Designing a minibinder against mitochondrial inner membrane protease subunit 2

The target, from Emiliania huxleyi, has the sequence MTQVLSLSERSKRFFLDVARWVPVVLAVQEYVGTVRQTEGRSMQPTMNSTRAWWRIGDLLLLDRWHARSYERGDVVELLSPCEVGDVLIKRVIGVEGDLVRPRCGDGSLVRVPRGHVWVEGDNGPLSHDSNAFGCVPAGLVQSRVAAKILPLSEAGAIECRPPPRDRVIPSRYPRAMRYGD

The 75-residue starting binder is MKDLILFIILYFLAAIEIFIKLKKAIKEAKEEGLSKEETAIKLFLIVINVSNKYLTIFRVFRNEDVYEEWRKEHQ

The binder's first helix lies along a largely nonpolar target helix, from F14 to L26. Its second helix crosses the target's polar Q29, E30, T34 and R36, then reaches a nonpolar patch around L79, P81, F133, P137 and L140. Every structure and binding outcome here is computed, not measured. Mutations always refer to the binder.

The first variant combines F7H and L22I in the first helix, where F7 rests on target L26 and L22 on target F14. It is predicted to be neutral, so the starting design remains the running best. H7 only grazes target L26 and I22 has no steady partner, suggesting that neither original contact is essential.

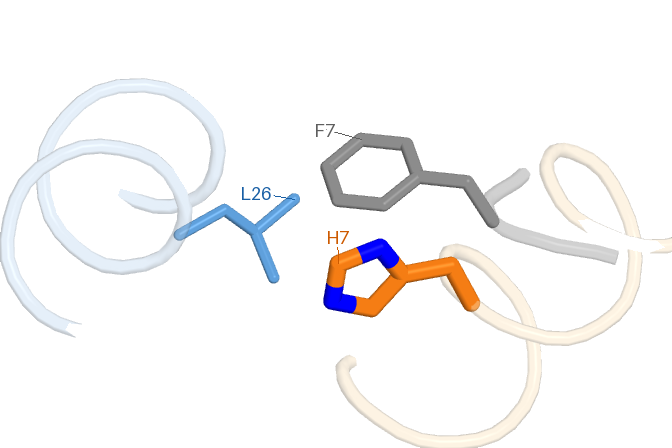
F7H beside target L26, with the old side chain gray, the new one orange and target residues blue. The close-ups each come from a single predicted structure, whose polar contacts are dashed; the description keeps to bonds found in a majority of the models.

A15I and F19A alter a contact with target A19 and a ring lying against target F14 and F15. Predicted binding hardly changes, and the pair is dropped. I15 reaches target F15, A19 and V22, perhaps making up for the surface lost with the ring.

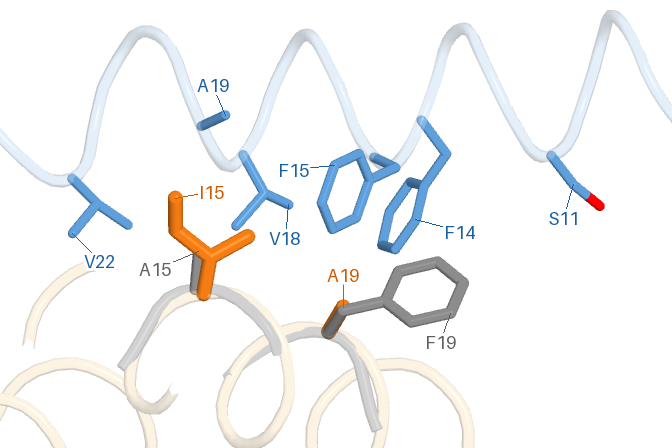
A15I and F19A near target F14, F15, A19 and V22.

Next come Y11F and F19Y. Y11 hydrogen-bonds to the backbone of target A19 and touches V22 and P23, while F19 meets target F14 and F15. The pair is computed to be neutral and is not kept. Both rings still engage the target helix, and the lost hydrogen bond appears dispensable here.

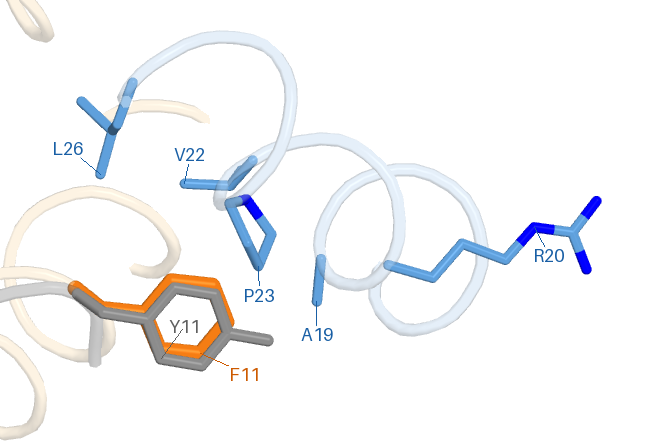
Y11F near target A19, V22 and P23.

F19Y is also paired with V66D, which replaces a second-helix valine touching target P137 and L140. Predicted binding is about the same, leaving the running best unchanged. Y19 retains only target F15, while D66 keeps the valine's partners and adds target G139, so this spot seems to tolerate a charge.

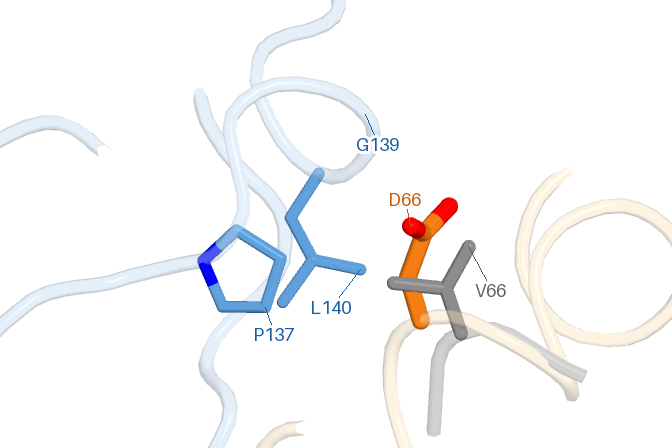
V66D beside target P137, G139 and L140.

L45F and F58Y change second-helix residues that only brush the target, L45 at Q37 and L59, and F58 at E30. This variant is predicted to bind better and becomes the running best. F45 now sits against target L59 and Y58 against target E30. A larger nonpolar face suits leucine and a more polar ring suits glutamate, though either mutation could account for the gain.

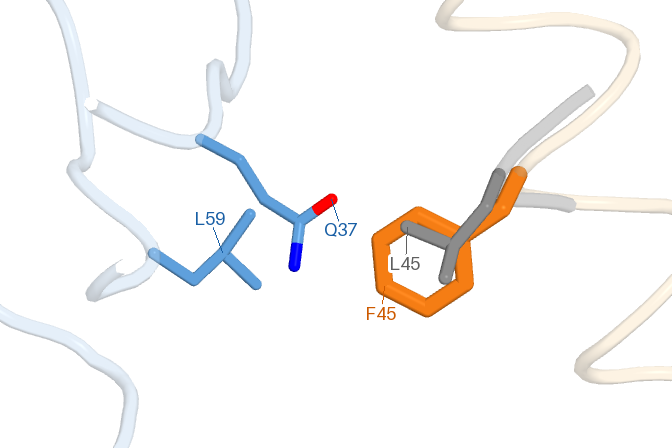
L45F near target Q37 and L59.

T56S and W70M follow. T56 hydrogen-bonds to target R36 and touches V87, while W70 covers target P81, F133 and P137. The pair is computed to be unfavorable and is discarded. Serine keeps the hydrogen bond but loses target V87, and methionine loses target F133, so reduced nonpolar coverage is a plausible cause.

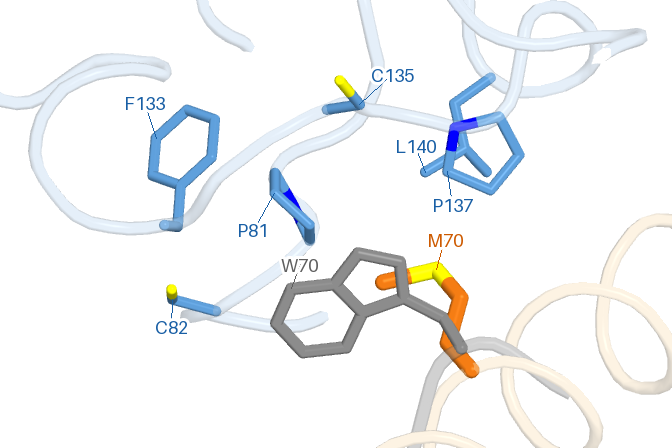
W70M among target P81, F133 and P137.

R59K and N63D act midway along the second helix. R59 forms a salt bridge with target E30 and a hydrogen bond to the Q29 backbone, and N63 touches target L140. The variant is predicted to bind worse and is set aside. K59 keeps the bridge and bonds to target Q142 instead of Q29, while D63 has no steady contact. A carboxylate may be poorly suited to lying beside leucine.

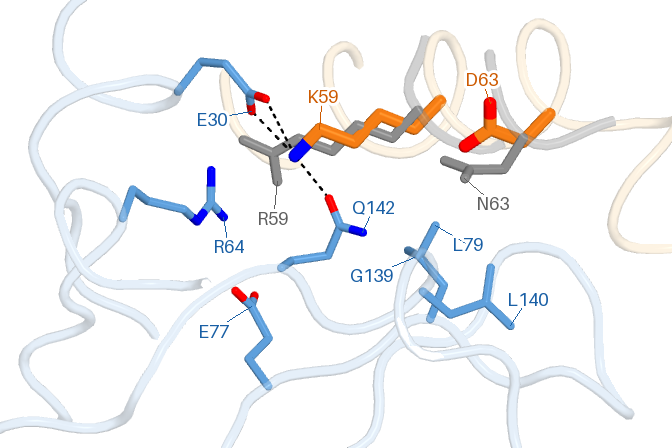
R59K and N63D near target E30, L140 and Q142.

K23W and S51H replace hydrogen-bonding residues, K23 paired with target S11 and S51 with target Q29. They are predicted to be deleterious and are not kept. H51 preserves its bond, but W23 finds no lasting partner. The missing lysine bond or the added bulk at 51 could be responsible.

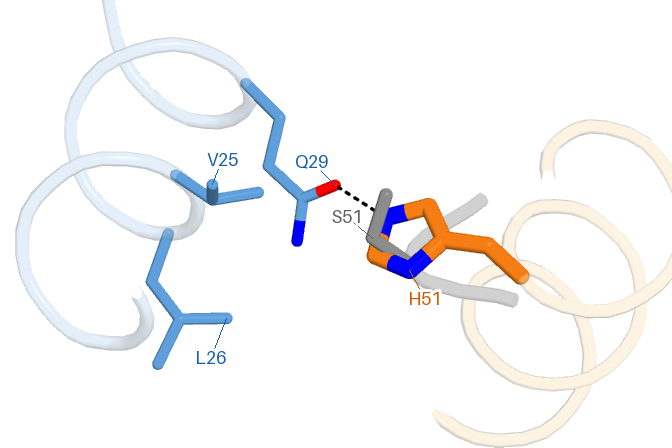
S51H near target V25, L26 and Q29.

I48V shortens a residue on target V35, and R59L replaces the arginine that bonds to target Q29 and E30. The combination is computed to be unfavorable and is dropped. V48 still meets target V35, whereas L59 retains only target Q142. Losing the salt bridge is the likelier explanation.

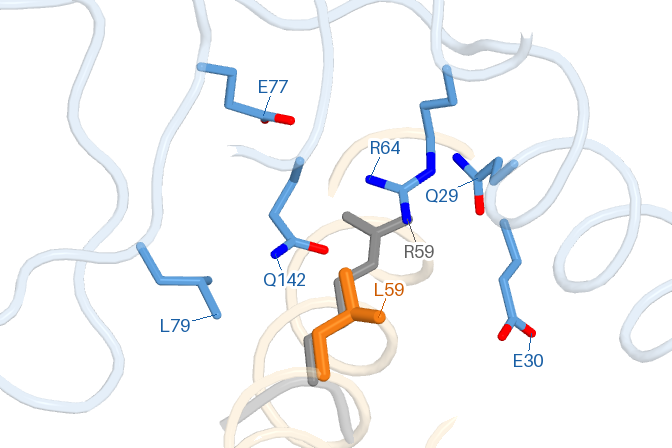
R59L amid target E30, R64, E77 and Q142.

L22F and F45H alter contacts with target F14 and L59, respectively. Predicted binding is worse, so the running best stands. F22 stays on target F14, but H45 leaves target L59 and neighboring F44 slips off target V35. The more polar ring may fit this nonpolar spot poorly.

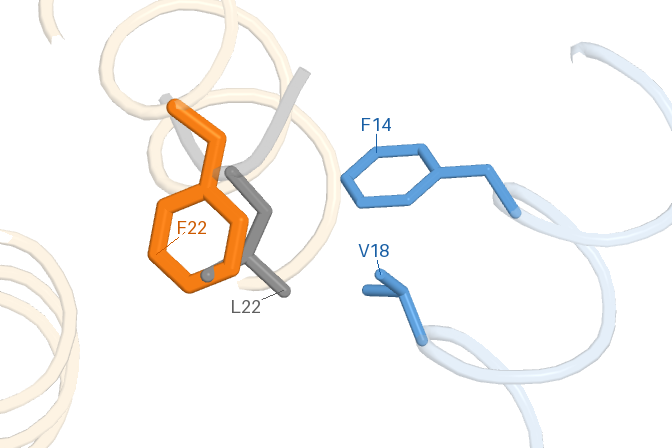
L22F beside target F14 and V18.

Y11F returns, now with H74L. Y11 bonds to the backbone of target A19, and H74 grazes target F133. This pair is predicted to be deleterious and is discarded. F11 loses the bond, L74 has no steady contact, and binder F44 and I48 leave target V35. Since Y11F was tolerated earlier, H74L is suspect, though the background also differs.

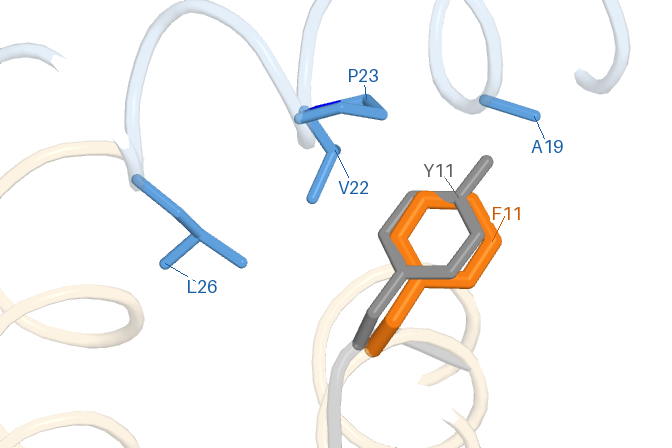
Y11F near target A19, V22, P23 and L26.

Y11S and A15S place serines in the first helix. Y11 bonds to target A19 and touches V22, P23 and L26, while A15 only skims target V18 and V22. The variant is computed to be favorable and becomes the running best. S11 touches target P23, S15 meets target A19 and V22, and binder F7 and I16 gain contacts with target A27 and F15. Removing the large ring may let the helices sit closer, although neither serine is tested alone.

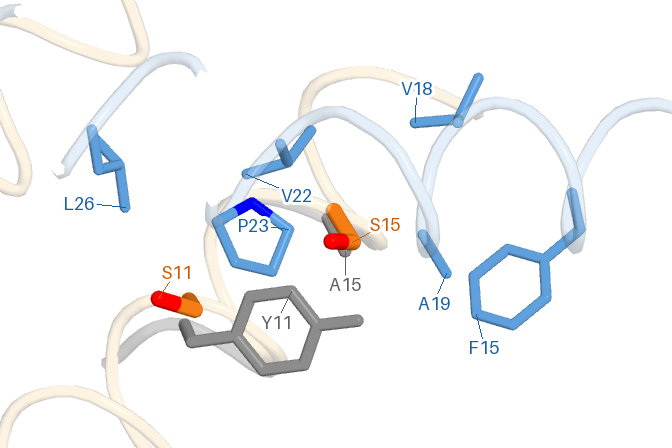
Y11S and A15S facing target A19, V22 and P23.

F7Y is combined with R59K. F7 lies on target L26 and A27, and R59 now bridges target E30 and E77. The pair is predicted to be neutral and is not adopted. Y7 bonds to the backbone of target P23 and A27, while K59 keeps the E30 bridge and bonds to target Q142. Lysine thus looks tolerable, pointing to N63D in the earlier loss unless Y7 compensates here.

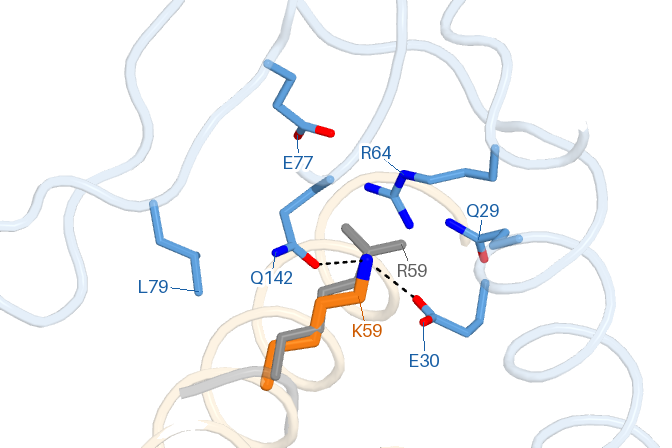
R59K near target E30, E77 and Q142.

S51W and V60N change the serine bonded to target Q29 and a valine touching target L79 and V84. The variant is predicted to bind far worse and is discarded. W51 keeps the bond and adds target L26, but N60 loses target L79, and binder I16 and I18 lose their contacts with the target helix. Tryptophan may wedge the first helix away, while asparagine is a poor match for a nonpolar patch.

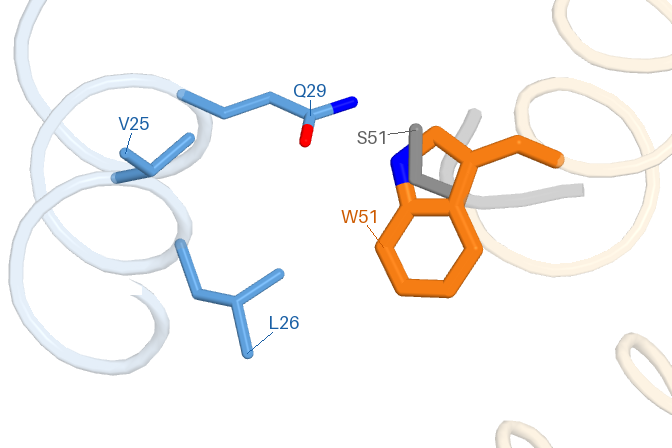
S51W against target L26 and Q29.

S11T and H74K alter a contact with target P23 and a faint one with target F133. They are computed to be unfavorable and are dropped. T11 adds target L26 and K74 bonds to the target F133 backbone, while binder F7 and S15 lose target A27 and A19. The extra methyl may disturb the helix fit, but the contacts give no clear explanation.

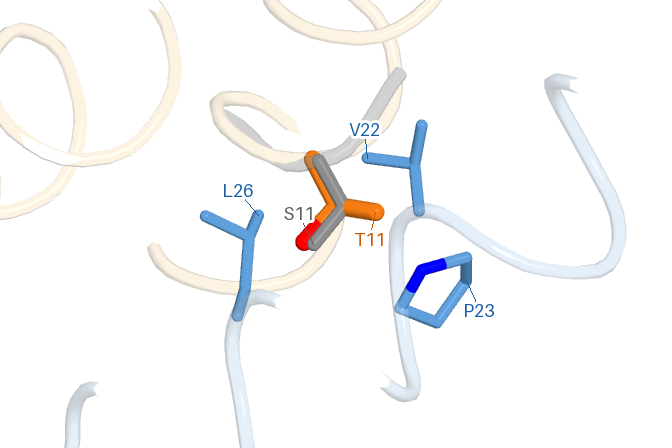
S11T near target V22, P23 and L26.

F12Y and S15I replace a ring that skims target F15 and the serine on target A19 and V22. The variant is predicted to bind worse and is not kept. Y12 has no steady partner, I15 retains only target V22, and binder I16 and I18 disengage. Isoleucine at 15 was tolerated alongside F19A, so any crowding probably depends on its neighbors.

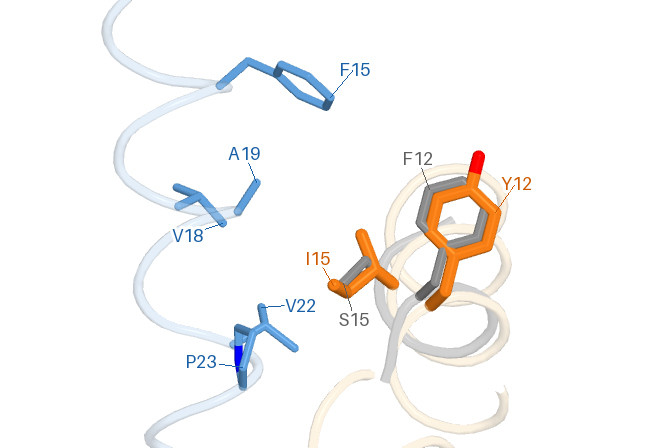
S15I and F12Y near target F15, A19 and V22.

L55K and T56L sit at the center of the second helix, where L55 lies against target Q29 and E30, and T56 bonds to target R36 and touches V87. The pair is predicted to be strongly deleterious and is discarded. K55 forms no salt bridge with target E30, L56 cannot make the hydrogen bond, and binder V60 loses target L79 and V84. An unpaired charge and a lost polar partner could both contribute.

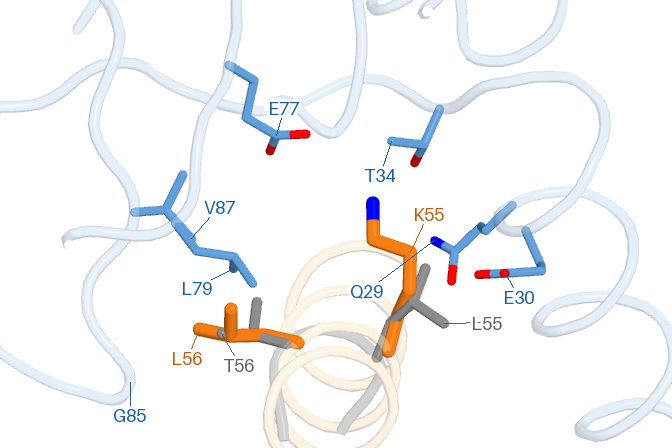
L55K and T56L near target Q29, E30 and V87.

S11G and S51Y replace the serines that meet target P23 and Q29. This variant is computed to be unfavorable, and the running best holds. G11 makes only faint contact, while Y51 spreads over target V22, V25, L26 and Q29 without the hydrogen bond. Binder S15 loses its partners, perhaps because tyrosine crowds the helices apart or glycine loosens the first one.

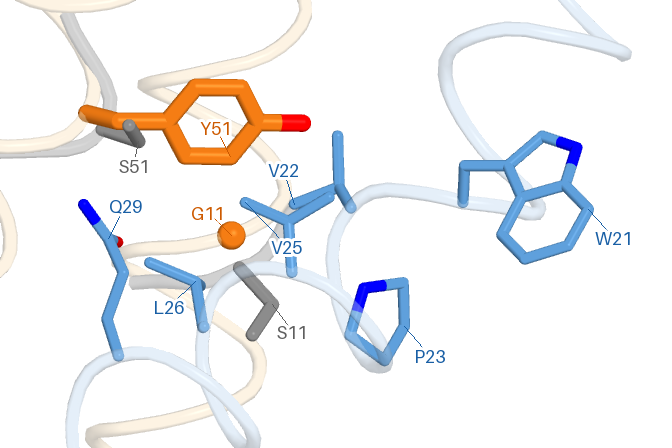
S51Y and S11G near target V22, P23, L26 and Q29.

The best design overall carries Y11S, A15S, L45F and F58Y. It is predicted to bind far better than the start, with a confidently modelled interface, and its sequence is MKDLILFIILSFLASIEIFIKLKKAIKEAKEEGLSKEETAIKLFFIVINVSNKYLTIYRVFRNEDVYEEWRKEHQ

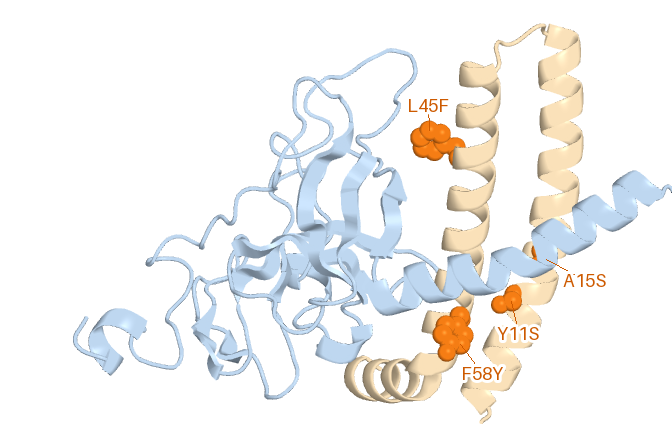
The final complex, with the target pale blue, the binder pale orange and side chains changed from the start as orange spheres.

Along the target's nonpolar helix, the predictions favor small serines at binder positions 11 and 15, flanked by nonpolar F7, I16, I18 and F19, with positions 7 and 19 tolerating some change. At the polar center they favor compact hydrogen-bonding residues: S51 and N52 for target Q29, and T56 for target R36. Target E30 is best met by a positive charge at 59, supported by binder R62, L55 and Y58. Nonpolar or aromatic side chains suit the rest, with F44 and I48 on target V35, F45 on target L59, and V60, Y67 and W70 on the patch around target L79, P81 and F133.

The predictions argue against bulky rings at 51, removing the charge at 59 or adding one at 55 or 63, replacing T56 or H74, making 45 or 60 polar, and shrinking W70. Because every variant carries a pair of mutations, these preferences for single positions remain inferences.